Student: The target is a putative HxlR family transcriptional regulator from Actinomycetes.

Target sequence: MDTGQGGSKGSVTIKGSVTIDDLLAGSDTVRAALETIGGVWPMTVLIALDTEPRRYGELRRAVVGINDRMLSQTLRRFVRDGLVARGVMPSRRSCVQYVLTDLGVEVRAAVAEFASVVIGLAPRVAAARKEFDRRSDEESS

Starting minibinder: MKIIEEIIRRASPKNRRIVEELEEESKELGYSDRRAVMRIMRYAYLNGNRELIEILESLGLRYLQ

Predicted structure:
Amino acid sequence: MDTGQGGSKGSVTIKGSVTIDDLLAGSDTVRAALETIGGVWPMTVLIALDTEPRRYGELRRAVVGINDRMLSQTLRRFVRDGLVARGVMPSRRSCVQYVLTDLGVEVRAAVAEFASVVIGLAPRVAAARKEFDRRSDEESS
Amino acid sequence: MKIIEEIIRRASPKNRRIVEELEEESKELGYSDRRAVMRIMRYAYLNGNRELIEILESLGLRYLQ
């Protein structure tokens, strides 16, 4: 249950002590967090959850292409891992709403930085794939 | 009247200070009132603060796990 839990670990200080070997060794705590956060749908949903509480339907429409199974599963994992708060709130009518927790805001910031890099690099990745496929076709002829 | 003001009005002196601190922290972070309310809901639930939970539920606010 409680593995590698470090109430004594400061968020900033711990960065300097984590090595690639620690990550590659498969820490259960780090791996579980990566499984919740990693992936096109989790990352996209995190980005869509910005500063205001949002209803499920609003998130569904904001994340183009996500289906209900994927969105509900993603939100459940975020609530379980403390990235998202979920509750009934009065508005035009009472409904379930979702919002980033303070931890969720920190994670979103990192995901947004990663996504920004990926967006800038995506054309180069696409070009490399196209060139690979072109050479594969020529070798087959 | 804002929901947070109503929570404060109903709360014991101890819990009033807690809610006021959460509201102030939320303002410092640039959070809207609605987001601040969700933070209060989550705090009350995670800390087992029955008084705050009862006040929140009386206002139609219910944290969901």
């Amino acid at each position: 249950m409680d593995t590698g839990q470090g109430g004594s670990k400061g968020s900033v200080t711990i960065k300097g002590s984590v090595t690639i070997d620690d990550l590659l060794a498969g820490s259960d705590t780090v791996r579980a967090a990566l499984e919740t956060i990693g992936g096109v749908w989790p990352m996209t949903v995190l980005i869509a959850l910005d500063t205001e509480p949002r209803r499920y339907g609003e998130l569904r429409r904001a994340v183009v292409g996500i289906n209900d199974r994927m969105l509900s599963q993603t939100l459940r994992r975020f609530v379980r891992d403390g990235l998202v708060a979920r509750g009934v709130m009065p508005s035009r009518r009472s409904c379930v709403q979702y919002v980033l927790t303070d931890l969720g805001v920190e994670v979103r910031a990192a995901v947004a930085e990663f996504a920004s890099v990926v967006i800038g690099l995506a054309p180069r990745v696409a070009a490399a794939r196209k060139e690979f496929d072109r050479r594969s076709d020529e070798e087959s002829s | 009247m804002k929901i947070i003001e109503e929570i404060i009005r109903r709360a014991s002196p101890k819990n009033r200070r807690i809610v006021e601190e959460l509201e102030e922290e939320s303002k410092e972070l640039g959070y809207s009132d609605r987001r601040a309310v969700m933070r209060i809901m989550r705090y009350a639930y995670l800390n087992g603060n029955r008084e705050l939970i009862e006040i929140l539920e009386s206002l139609g606010l219910r944290y969901l796990q």

None of these binders has been made or assayed; all structures and binding effects are predictions.

What does L to M at position 59 do to the binder?

Tutor: Expected affinity is essentially unchanged. L59, in the binder's fourth helix, only grazes the target's P90, and methionine does the same. The starting sequence remains the template, the design that further mutations build on.

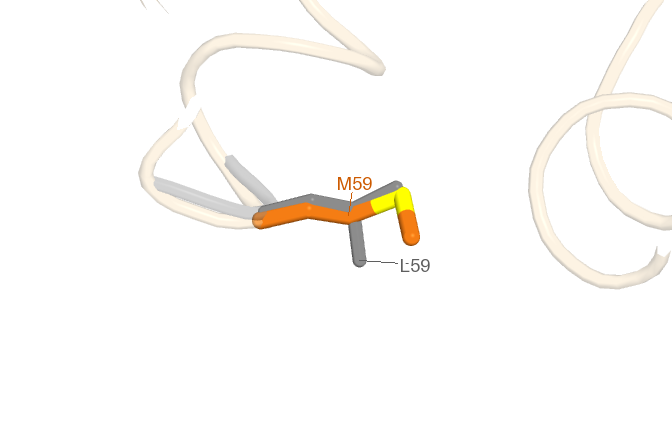
L to M at position 59, with no target residue near enough to draw; close-ups show old side chains in gray, new ones in orange and target residues in blue. Only one of the repeated predictions is pictured each time, with dashes for its possible hydrogen bonds; the text counts only contacts that most of the models share.

Student: What about R to Y at position 34 with R to N at position 39?

Tutor: The pair is expected to reduce affinity. Both sit in the binder's third helix. Y34 keeps the arginine's contact with target P53 and adds M89, but loses its hydrogen bond to Q97. N39 gives up the salt bridge to target D102. The binder's R35 takes over that bridge, apparently without making up the losses, and its M41 slips off target G87 and M89.

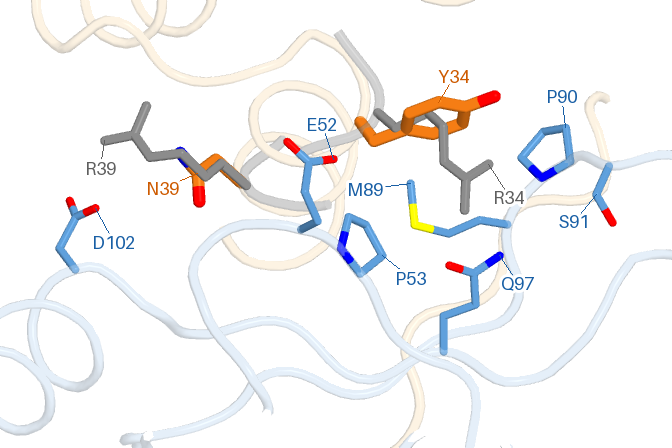
R to Y at position 34 and R to N at position 39, with target P53, M89, Q97 and D102.

Student: And L to F at position 61 with R to N at position 62?

Tutor: A large reduction in affinity is expected. These loop positions keep their contacts: 61 against target M89 and P90, and 62 with its backbone hydrogen bond to V88. Elsewhere, binder V37 loses target M89, and binder M38 loses G87 and Q97. Changing the loop may disturb how the third helix sits.

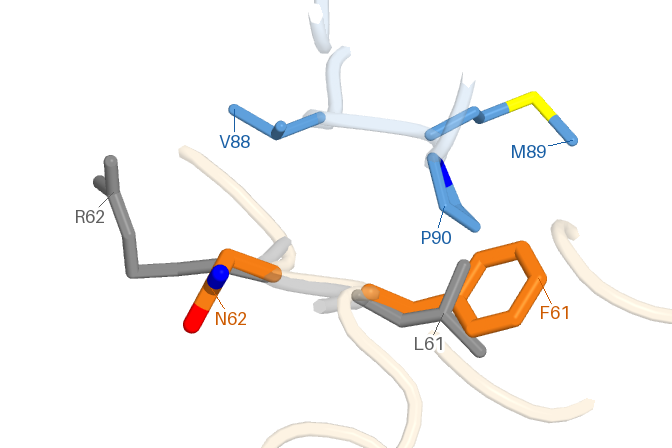
L to F at position 61 and R to N at position 62, beside target V88, M89 and P90.

Student: How does R to H at position 39 with G to T at position 60 fare?

Tutor: It is expected to reduce affinity sharply, and no reliable bound arrangement emerges. Histidine is shorter than R39 and mostly uncharged, a poor substitute in the salt bridge to target D102. G60 skims target V88, M89 and P90, and threonine could strain the binder's loop there. Either might be responsible.

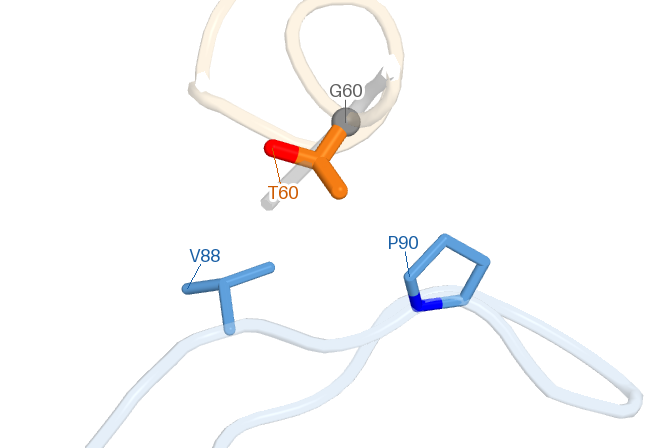
G to T at position 60, laid onto the template's pose near target V88 and P90.

Student: Suppose we take R to H at position 34 and V to A at position 37.

Tutor: Affinity is expected to fall. H34 still touches target P53 and bonds to Q97, and it adds M89. The smaller A37, though, hardly reaches M89, which valine rested against. Binder M38 shifts toward target P53 and away from A85, R86 and G87. Thinner packing on that strand may outweigh the gains, which include binder I3 meeting target P90.

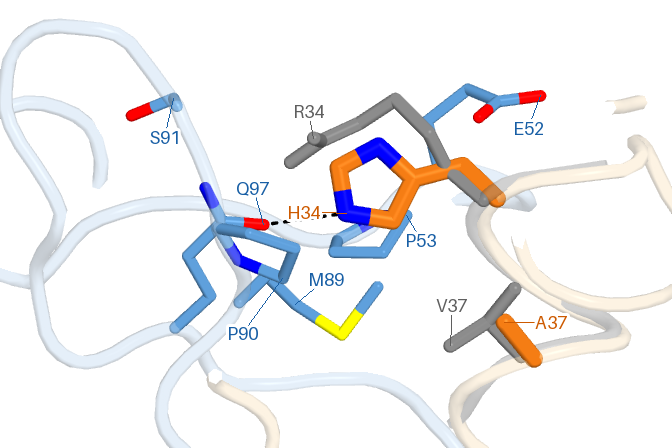
R to H at position 34 and V to A at position 37, with target P53, M89 and Q97.

Student: What happens with L to K at position 59 and L to I at position 64?

Tutor: This design is expected to reduce affinity. K59 stays marginal to target P90. I64, in the binder's terminal loop, keeps the backbone hydrogen bond to target R86 and the packing on R86, G87 and V96, but loses V88. Isoleucine branches closer to the backbone and may fit less well, though lysine could also unsettle the binder's helix.

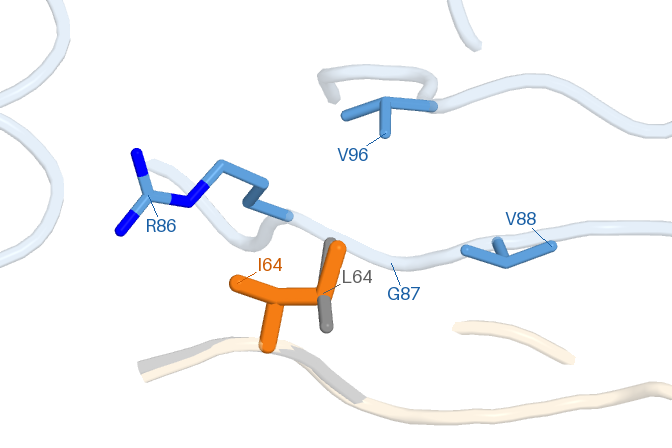
L to I at position 64, with target R86, G87, V88 and V96.

Student: And Y to K at position 31 with M to Y at position 41?

Tutor: Expected affinity drops steeply, with no dependable placement on the target. In the template, the loop residue Y31 hydrogen bonds to target D102, while M41 in the third helix lies on G87 and M89. A rigid ring may not fit where flexible methionine does, but the two mutations cannot be separated.

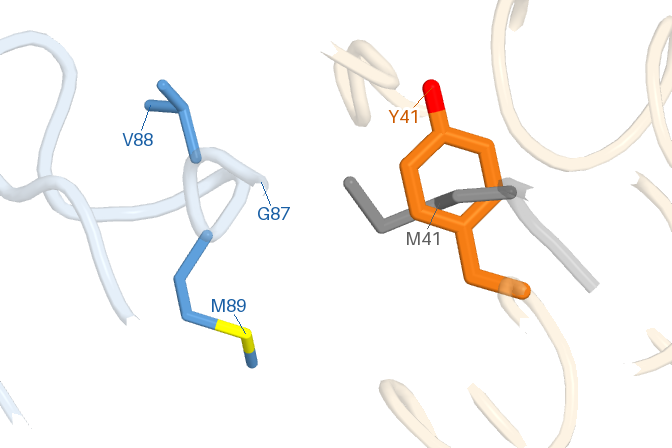
M to Y at position 41, with target G87, V88 and M89.

Student: What of R to M at position 35 with R to T at position 39?

Tutor: Together they are expected to reduce affinity greatly, and the binder's position becomes uncertain. R35 lay against target V99 and bonded to the backbone of L100, while R39 paired with D102. Methionine cannot donate that hydrogen bond, and neither replacement offers the aspartate a positive charge, which plausibly explains the loss.

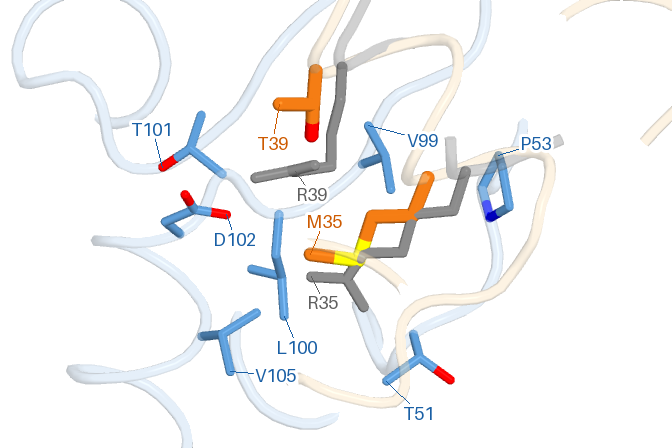
R to M at position 35 and R to T at position 39, with target V99, L100 and D102.

Student: What does R to Q at position 42 do alone?

Tutor: It is expected to reduce affinity. R42, in the third helix, rests on target T101, which the shorter glutamine only brushes. Binder M38 also loses target G87 and Q97, and binder M41 loses M89. Arginine's reach may help hold this helix in place.

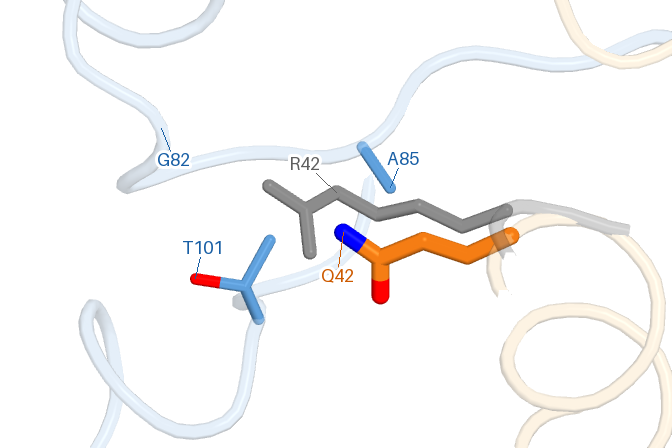
R to Q at position 42, with target G82, A85 and T101.

Student: How about R to S at position 34 with R to N at position 35?

Tutor: This pair is expected to enhance affinity, and it becomes the template. S34 keeps target P53 but gives up the bond to Q97. N35 trades target V99 and L100 for a hydrogen bond to the backbone of T51. Binder Y31 moves from target D102 to T51, and binder I3 meets P90, although M38 loses its hold on target Q97. Shorter polar side chains may settle better against the target's loop around T51, but neither mutation can take the credit alone.

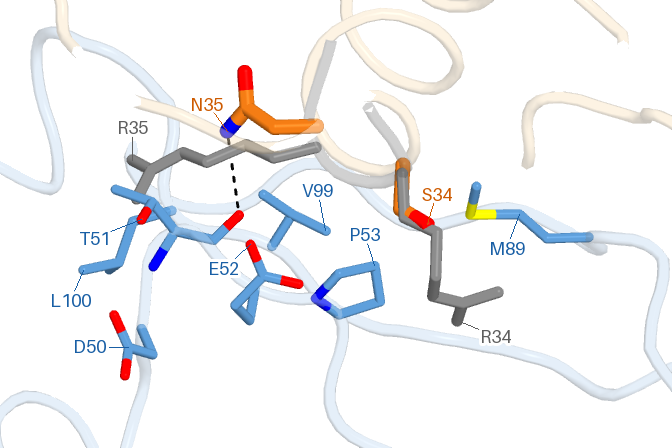
R to S at position 34 and R to N at position 35, with target T51, P53, V99 and L100.

Student: And V to I at position 37?

Tutor: No real change in affinity is expected. Both branched hydrophobic side chains rest on target M89, so the extra carbon seems to add little. The template keeps valine.

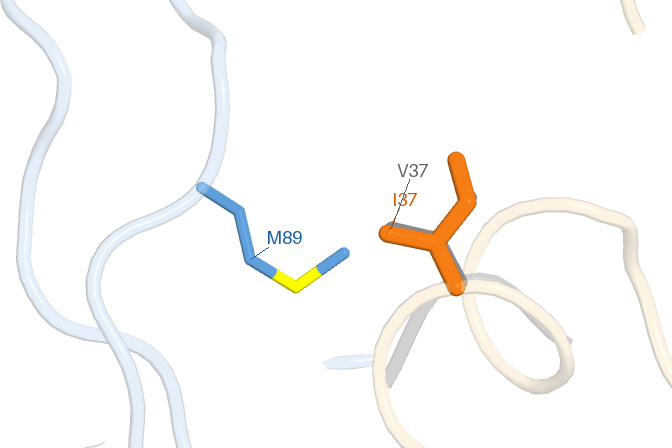
V to I at position 37, beside target M89.

Student: What follows from I to V at position 4 with R to H at position 42?

Tutor: They are expected to reduce affinity severely, leaving no trustworthy model of the complex. I4, in the first helix, has no lasting target contact, so any effect probably comes through the binder's fold. Histidine may fall short of target T101, as glutamine largely did, though its share of the loss is unknown.

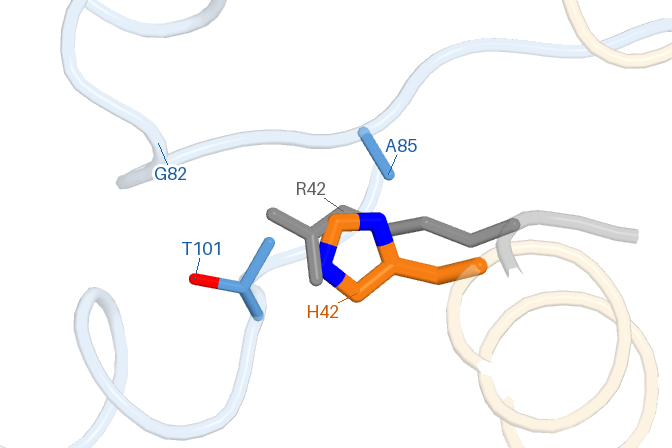
R to H at position 42, with target G82, A85 and T101.

Student: What about L to Y at position 61?

Tutor: Expected affinity stays about level, and the template stands. Tyrosine covers target M89 and P90 as leucine does, although binder I3 loses P90 and binder M41 loses M89. A ring is tolerable here, hinting that asparagine at 62 mattered in the earlier pair, but that involved a different ring and template.

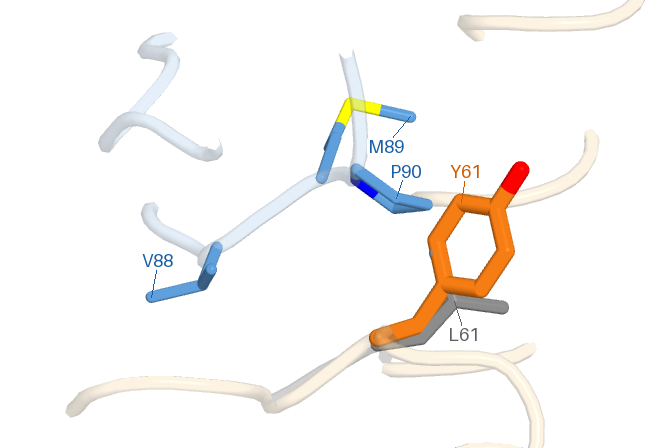
L to Y at position 61, with target V88, M89 and P90.

Student: And M to F at position 38?

Tutor: This mutation is expected to enhance affinity and is carried forward. Methionine here, in the third helix, lies across target A85, R86, G87, M89 and V99. Phenylalanine keeps these and also reaches P53 and Q97. Its broad ring probably covers this largely nonpolar patch more fully, even though binder M41 loses target G87 and M89.

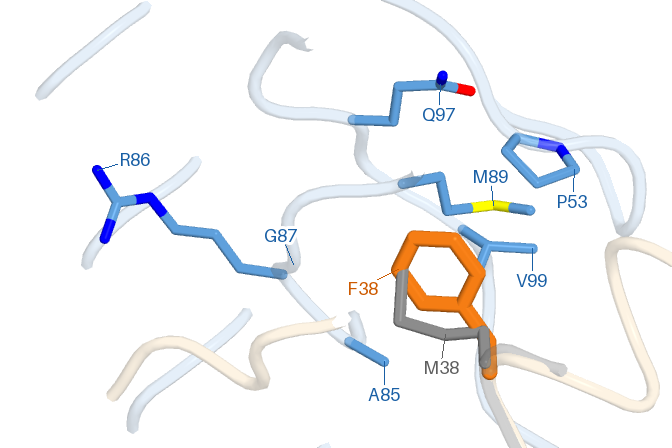
M to F at position 38, with target P53, A85, R86, G87, M89, Q97 and V99.

Student: What if we combine S to K at position 34 with F to M at position 38?

Tutor: Affinity is expected to decline. K34 touches target P53 and M89, as serine does in this template. M38 lets go of target P53, while binder M41 regains G87. The result fits a preference for the ring at 38, though lysine may contribute.

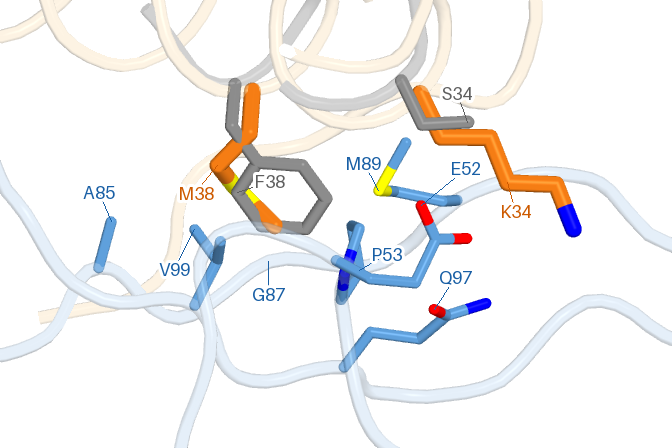
S to K at position 34 and F to M at position 38, with target P53, M89, Q97 and V99.

Student: And L to K at position 29 with Q to P at position 65?

Tutor: These are expected to enhance affinity, and both are kept. L29, in the second helix, scarcely meets target D102, whereas lysine lies against it. The opposite charges may help, though no salt bridge is predicted. P65, like glutamine, only skims target V79 and R86, so its contacts explain little; it might stiffen the binder's tail.

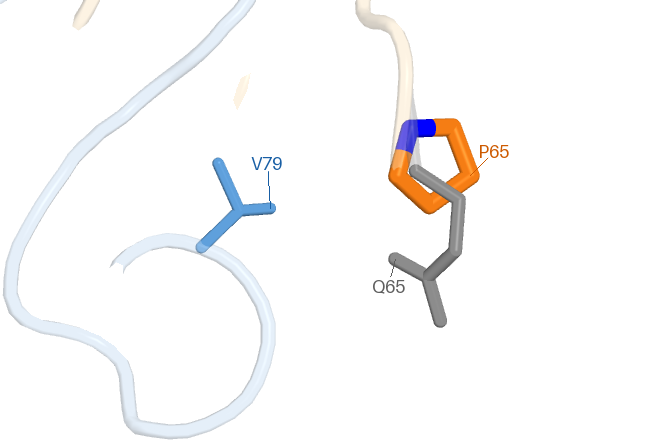
Q to P at position 65, near target V79.

Student: Which design comes out best overall?

Tutor: That one, which is expected to enhance affinity greatly over the start and has a confidently predicted interface. It carries K29, S34, N35, F38 and P65.

Final sequence: MKIIEEIIRRASPKNRRIVEELEEESKEKGYSDSNAVFRIMRYAYLNGNRELIEILESLGLRYLP

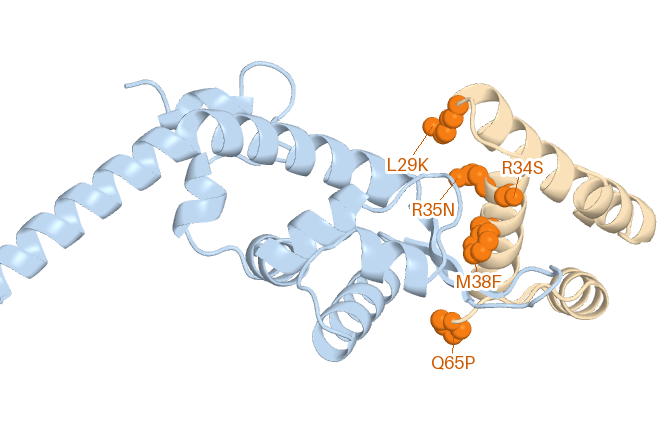
The final complex, with the target pale blue, the binder pale orange and side chains that differ from the start as orange spheres.

Student: So what does this target want from a binder?

Tutor: The predictions favor a third helix laid across the target's strands, with phenylalanine at 38 covering the patch around G87, M89 and V99. Valine or isoleucine suits 37, and leucine or tyrosine suits 61, both against target M89. The backbones of binder R62 and L64 bond to target V88 and R86.

Around that core, they favor the short polar pair S34 and N35 near target P53 and T51, and a long arginine at 42 reaching T101. Target D102 seems to prefer positive neighbors: R39 and possibly K29.

They argue against shortening 42 or replacing R39, and against designs with alanine at 37, tyrosine at 41, threonine at 60, asparagine at 62 or isoleucine at 64. Apart from the case at 42, those warnings all come from paired mutations, so the individual blame is uncertain.